# Shaping a nanobody against Peptidase E

The target is Peptidase E from Flavobacteriaceae: MISQIFIDDLENVLRQRYDTSLTLALQKEDPKINDYIDRYLKAKIKITINGEAVPFEFIGKEYENDIAYCYLEITNIDQISSFSIENKVLLDIYKDQENIVRTYINQKHKSFILRNGSEKGVLNFNKK

The starting nanobody, numbered sequentially along its chain, is: QVQLVESGGALVQPGGSLRLSCAASGFTISGSALRWYRQAPGKEREWVAGMYRRTGSPSYEDSVKGRFTISRDDARNTVYLQMNSLKPEDTAVYYCNVISNTQYWGQGTQVTVSS

Here is the predicted structure of the unmutated complex.
Amino acid sequence: MISQIFIDDLENVLRQRYDTSLTLALQKEDPKINDYIDRYLKAKIKITINGEAVPFEFIGKEYENDIAYCYLEITNIDQISSFSIENKVLLDIYKDQENIVRTYINQKHKSFILRNGSEKGVLNFNKK
Amino acid sequence: QVQLVESGGALVQPGGSLRLSCAASGFTISGSALRWYRQAPGKEREWVAGMYRRTGSPSYEDSVKGRFTISRDDARNTVYLQMNSLKPEDTAVYYCNVISNTQYWGQGTQVTVSS
């Protein structure tokens, strides 16, 4: 999974939550920033597979242009009969934020637009 | 050609004022995140002020809040930093940074506050 976040938006929310002076995308970036991003994404993204909440791992990020690309991984999943994602990224500081979630599960493409009041997308598959 | 050029750095007395300019050419600053950084001798580069892309809202590092003002003139494609009530601790090279479809940095302008 890849979470794409504007660098300055991510900087703003991390400053408000964790450290008022932090700065992203410097040549020698403070290693604590990865810990803050990990904690933030885990607080704002909740994933349920086959009726069970599943953890994800923050495995890294890269900056390209004005976007932070955050790489997330879920392991040990055999078959997906149902999928749910709640995505509240940036909804805590921007009321008009929309989070686009694109999925490719069981050879089916689906997209959600998640916003305040509608932060959760659900997929159910009728076959094994 | 794409470039950012800072100007306005000078030697001033404590309590003085300076206005830094950062002129962009080859791209527009409209709709971009804007930042000012500074680096004192032997110190890490530190963030001073910014203007968020999404809201246009200014933000400031605590030690400069109330003394410095970031602004922009989209018609002149220029970012400003008005620095008032300058202190010796403000002595540094000041850098302009614009985050657009890529990141742009200026070469820096020297500000020295000394009696």

All structures and outcomes here are model predictions, and none has been tested by experiment.

## CDR2 and the acidic surface opposite

The first mutant has serine in place of the nanobody's Arg54, aspartate in place of Asn101 and serine in place of Thr102. The predicted effect is strongly negative. In the parent sequence, meaning the best design so far, Arg54 forms salt bridges with target Asp9 and Asp96, lies against Tyr94 and hydrogen-bonds to Gln97. The other two residues only graze target Asn65. The mutant cannot be placed reliably on the target, perhaps because serine is too short to reach Arg54's partners.

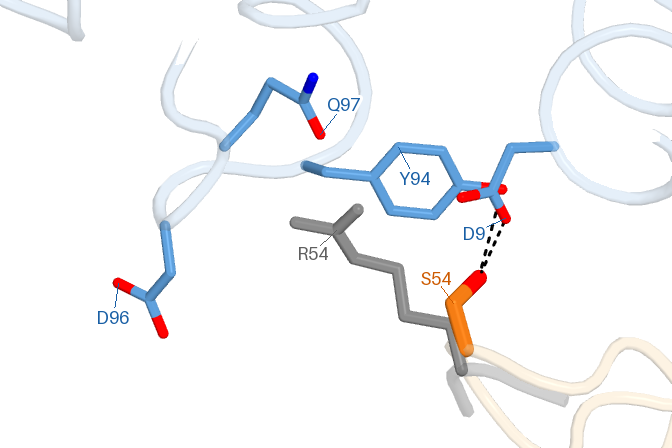
Serine in place of Arg54, with the old side chain gray, the new one orange and target Asp9, Tyr94, Asp96 and Gln97 blue. Throughout, dashed lines are the polar contacts of just the one model drawn; only those that persist from model to model count as bonds in the text.

Tyrosines in place of Arg53 and Ser59 give a far poorer predicted binder. Arg53 rests on target Phe6, pairs with Asp8 and Asp9, and makes a backbone hydrogen bond with Asp8, whereas Ser59 hardly meets target Arg15. Tyrosine cannot form salt bridges, which may explain why no clear binding mode emerges.

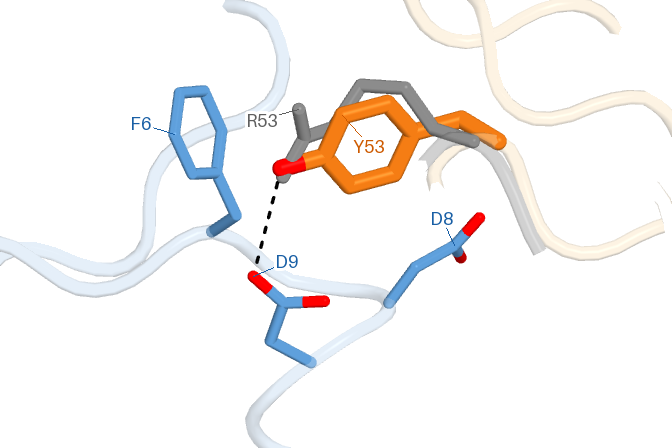
Tyrosine in place of Arg53, beside target Phe6, Asp8 and Asp9.

With methionine in place of Arg54, leucine in place of Thr55 and valine in place of Ile99, the nanobody is far inferior by the score. Its placement becomes uncertain. Methionine keeps much of arginine's length but cannot donate a hydrogen bond to target Asp96, while valine shortens a side chain that touches target Asp66. Either loss could matter.

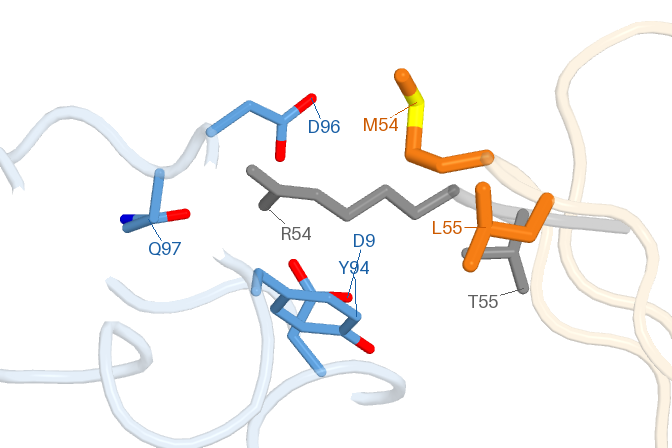
Methionine in place of Arg54 and leucine in place of Thr55, overlaid on the parent's pose near target Asp9, Tyr94, Asp96 and Gln97.

Glycine in place of Ala33, together with threonine in place of Arg53, is expected to make a much weaker binder. Both original residues contact target Asp8. Removing a methyl group and a positive charge probably leaves that aspartate poorly accommodated, and no convincing complex is predicted.

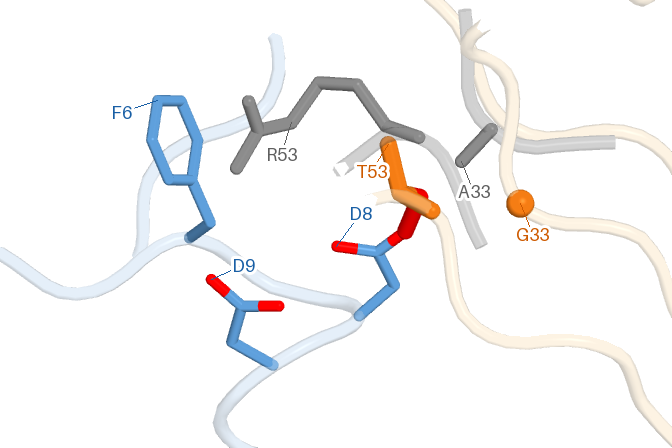
Threonine in place of Arg53 and glycine in place of Ala33, near target Phe6, Asp8 and Asp9.

## The rim of the interface

The next mutant carries aspartate in place of Thr55 and glycine in place of Thr102. It is a better predicted binder. Thr55 brushes target Tyr94, but Asp55 has no steady partner, and position 102 stays at the edge of target Asn65. The gains appear elsewhere: Arg54 now packs against target Asp9, Ile99 reaches target Ile7, and Gln103 hydrogen-bonds to the backbone of target Asn65. Glycine's flexibility may let CDR3 settle closer, although the two edits cannot be separated. Both enter the parent sequence.

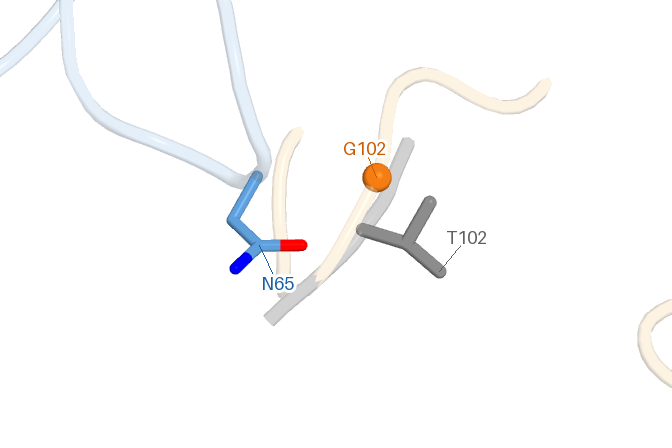
Glycine in place of Thr102, beside target Asn65.

## Along the target helix

Tyrosine in place of Arg35 and serine in place of Arg54 have a strongly negative predicted effect. Arg35 pairs with Glu11 on the target helix, so this mutant removes positive charge from two acidic sites at once. That plausibly accounts for its lack of a dependable pose.

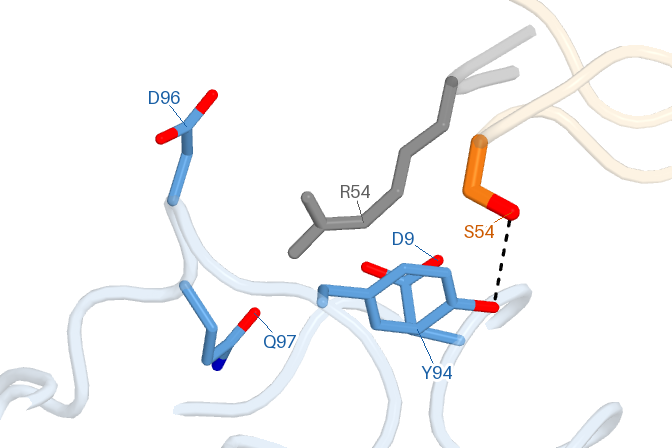
Serine in place of Arg54, facing target Asp9, Tyr94, Asp96 and Gln97.

A mutant with leucine in place of Tyr52 and tyrosine in place of Arg54 is far inferior by the score. Tyr52 lies against target Asp8 and Asn12 and hydrogen-bonds to the latter. Leucine has neither ring nor hydroxyl, and tyrosine at 54 may hold its polar group in an unsuitable position. The new contacts cannot be assigned with confidence.

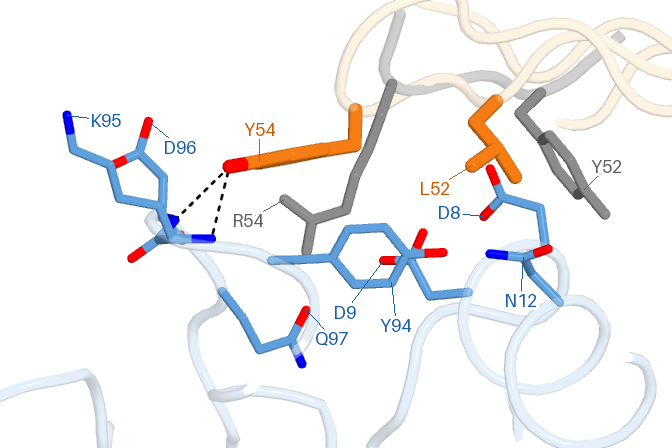
Tyrosine in place of Arg54 and leucine in place of Tyr52, near target Asp8, Asn12, Tyr94 and Asp96.

Putting glutamine in place of Tyr52 and methionine in place of Arg53 yields a much poorer predicted binder, with no settled orientation. Glutamine is polar but lacks the broad ring, and methionine is long but uncharged. Each probably supplies only part of what target Asp8 and its neighbours favor.

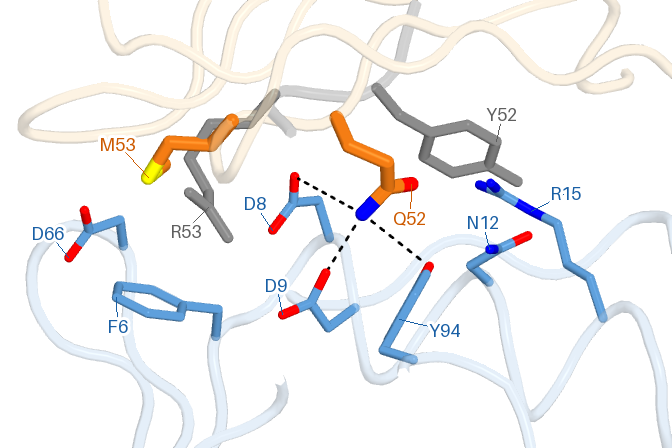
Methionine in place of Arg53 and glutamine in place of Tyr52, near target Phe6, Asp8, Asp9 and Asn12.

For asparagine in place of Tyr52 and aspartate in place of Asn101, the predicted effect is strongly negative. The complex is poorly defined. Asparagine is probably too small to cover target Asp8 and Asn12, and Asp101 may be repelled by target Asp66.

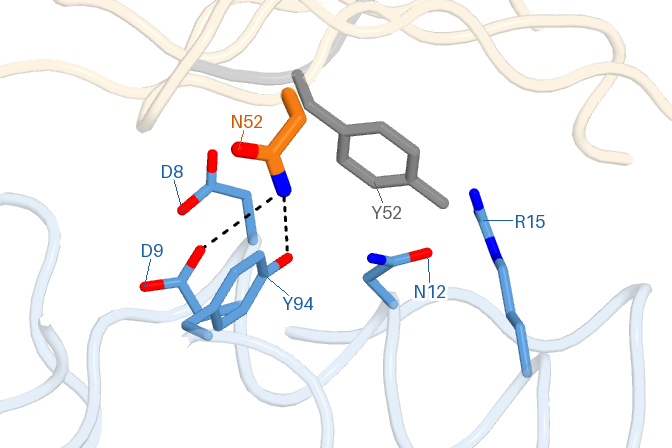
Asparagine in place of Tyr52, opposite target Asp8, Asn12 and Arg15.

## CDR3 and the surface around target Ile7 and Asp66

With lysine in place of Arg53 and phenylalanine in place of Ile99, the mutant is expected to be a much weaker binder. Lysine preserves the charge, yet no reliable pose remains. Arginine's flat, branched tip may suit target Asp8 and Asp9 better, or phenylalanine may crowd target Ile7 and Asp66.

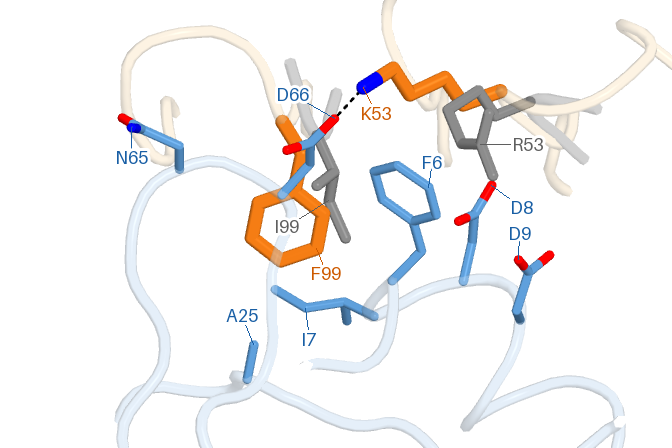
Lysine in place of Arg53 and phenylalanine in place of Ile99, near target Ile7, Asp8, Asp9 and Asp66.

Threonine in place of Pro58 and leucine in place of Ile99 make a mutant that is superior by the score. Position 58 has no lasting target contact before or after. Leu99 keeps target Ile7 and Asp66 and adds Asp8, suggesting that the same volume fits better when branched differently. In the framework, Glu44 gains a salt bridge with target Lys28, and Trp47 meets target Thr23. Arg54's packing on target Asp9 and Gln103's hydrogen bond are lost. Either edit could be responsible, and both join the parent sequence.

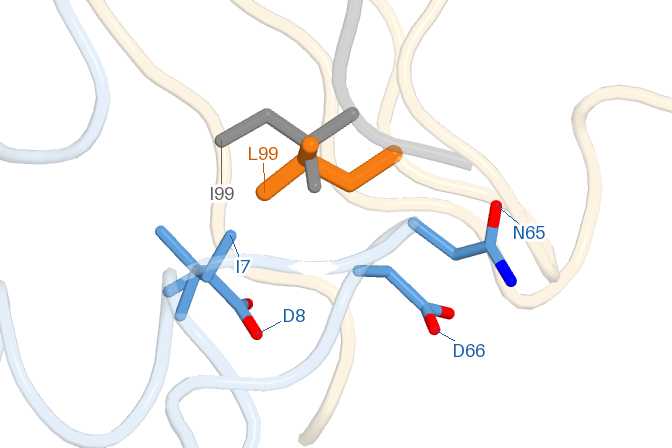
Leucine in place of Ile99, among target Ile7, Asp8, Asn65 and Asp66.

Valine in place of Ala33 and lysine in place of Asn101 produce a far poorer predicted binder. In the parent sequence, Ala33 sits against target Asp8, and Asn101 makes a backbone hydrogen bond with target Asp66. Valine may be too bulky, though the uncertain pose leaves lysine's part unknown.

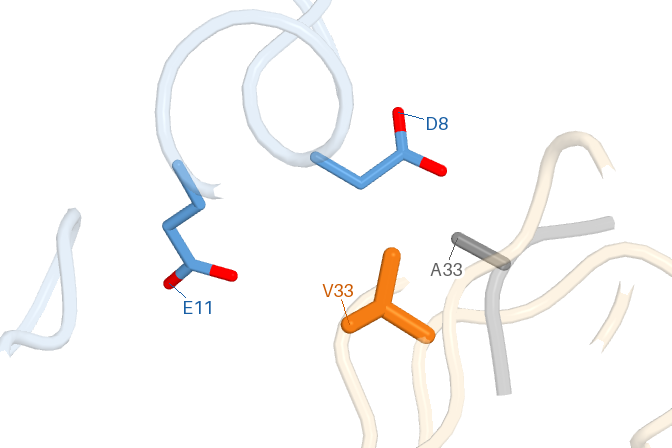
Valine in place of Ala33, beside target Asp8 and Glu11.

The predicted effect of tyrosines in place of Arg35 and Leu99 is strongly negative. One edit removes the charge paired with target Glu11, and the other puts a large ring where leucine meets target Ile7, Asp8 and Asp66. Lost attraction and crowding could both explain why the mutant finds no clear fit.

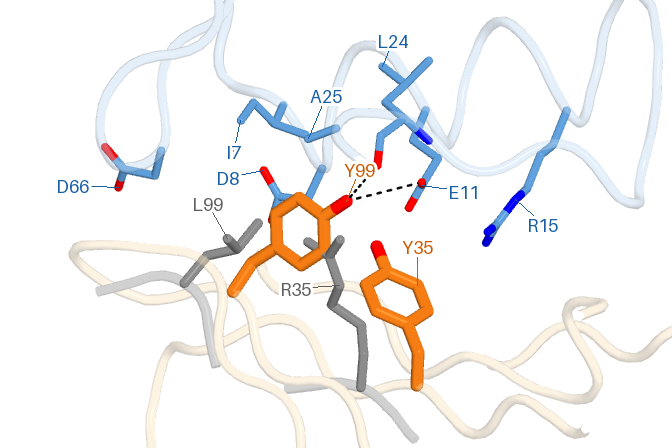
Tyrosines in place of Leu99 and Arg35, near target Ile7, Asp8, Glu11 and Asp66.

Another mutant combines tryptophans in place of Ala33 and Leu99 with glutamine in place of Asn101. It is far inferior by the score. Ala33 and Leu99 both touch target Asp8, where there is probably too little room for two indole rings, and no trustworthy arrangement is found.

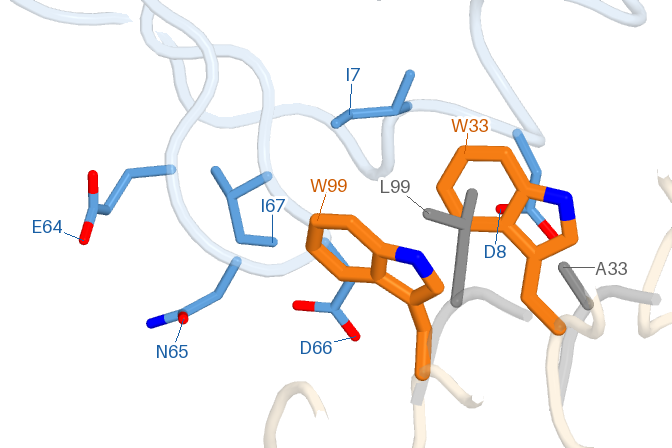
Tryptophans in place of Leu99 and Ala33, near target Ile7, Asp8, Asn65 and Asp66.

## The target loops and Glu11

Histidine in place of Arg54, arginine in place of Asn101 and asparagine in place of Gln103 are expected to give a stronger binder. His54 gives up arginine's salt bridges and its contact with target Gln97, but lies against target Tyr94 and Asp96 and hydrogen-bonds to Asp96. Arg101 keeps the backbone hydrogen bond with target Asp66, and position 103 remains peripheral.

Meanwhile, Arg53 trades its salt bridge with target Asp9 for one with Asp66 and packs against Asp8 and Asp66, while Tyr37 loses a hydrogen bond to target Thr23. The gain may come from this rearrangement, but no single edit can be credited. All three pass into the parent sequence.

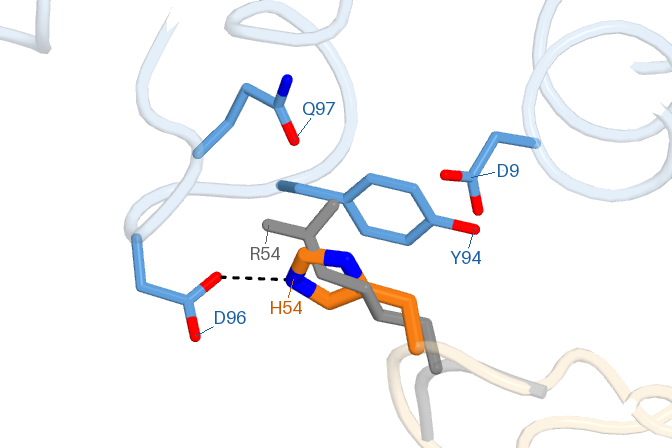
Histidine in place of Arg54, beside target Asp9, Tyr94, Asp96 and Gln97.

Threonine in place of Arg35, valine in place of Arg101 and glutamine in place of Gly102 give a much poorer predicted binder. Threonine cannot replace the salt bridge with target Glu11, and the other edits may distort CDR3 near target Asp66. Without a well-defined pose, these remain inferences.

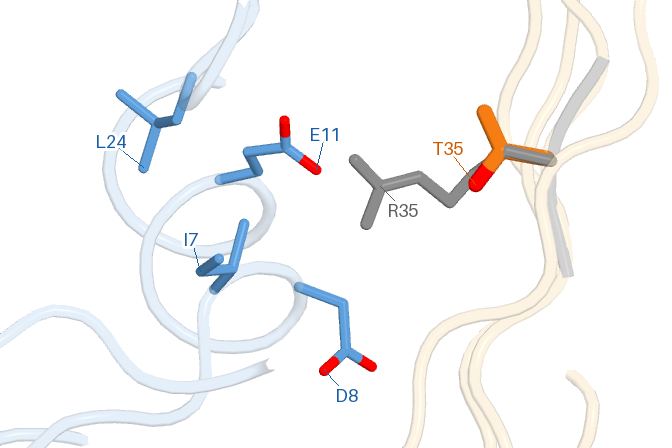
Threonine in place of Arg35, overlaid on the parent's pose near target Ile7, Asp8, Glu11 and Leu24.

## The whole interface

The best design carries His54, Asp55, Thr58, Leu99, Arg101, Gly102 and Asn103. It is a far better predicted binder than the starting nanobody, and its interface is modelled with confidence.

Its sequence is: QVQLVESGGALVQPGGSLRLSCAASGFTISGSALRWYRQAPGKEREWVAGMYRHDGSTSYEDSVKGRFTISRDDARNTVYLQMNSLKPEDTAVYYCNVLSRGNYWGQGTQVTVSS

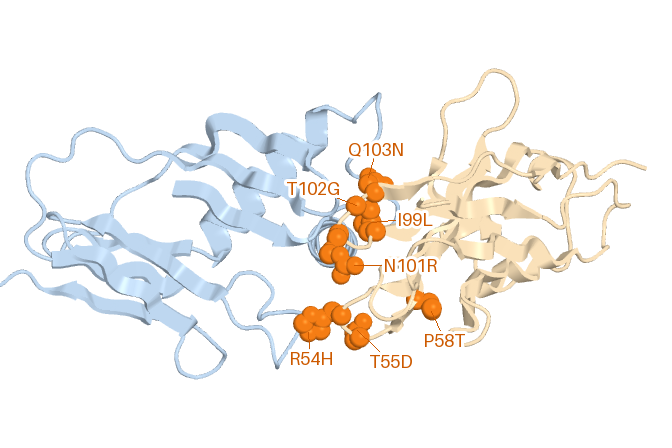
The whole complex, with the target pale blue, the nanobody pale orange and side chains that differ from the start as orange spheres.

The predictions favor a binder that meets this acidic surface with well-placed arginines: Arg35 for target Glu11, and Arg53 for target Asp8 and Asp66. Around target Asp8, they favor a small residue at 33 and tyrosine at 52, which in the best design hydrogen-bonds to target Arg15. Leucine suits position 99, against target Ile7 and Asp66. Position 54 appears to need both packing on target Tyr94 and a polar bond with Asp96, as histidine or arginine provides. Position 101 adds a backbone hydrogen bond with target Asp66, while framework Tyr37, Trp47 and Trp105 cover the target loop around Thr23 and Leu26.

The predictions disfavor replacing Arg35, Tyr52 or Arg53, resizing Ala33, putting aromatic rings at 99, and using serine, methionine or tyrosine at 54. Because every mutant combines edits, these preferences are inferred from recurring patterns.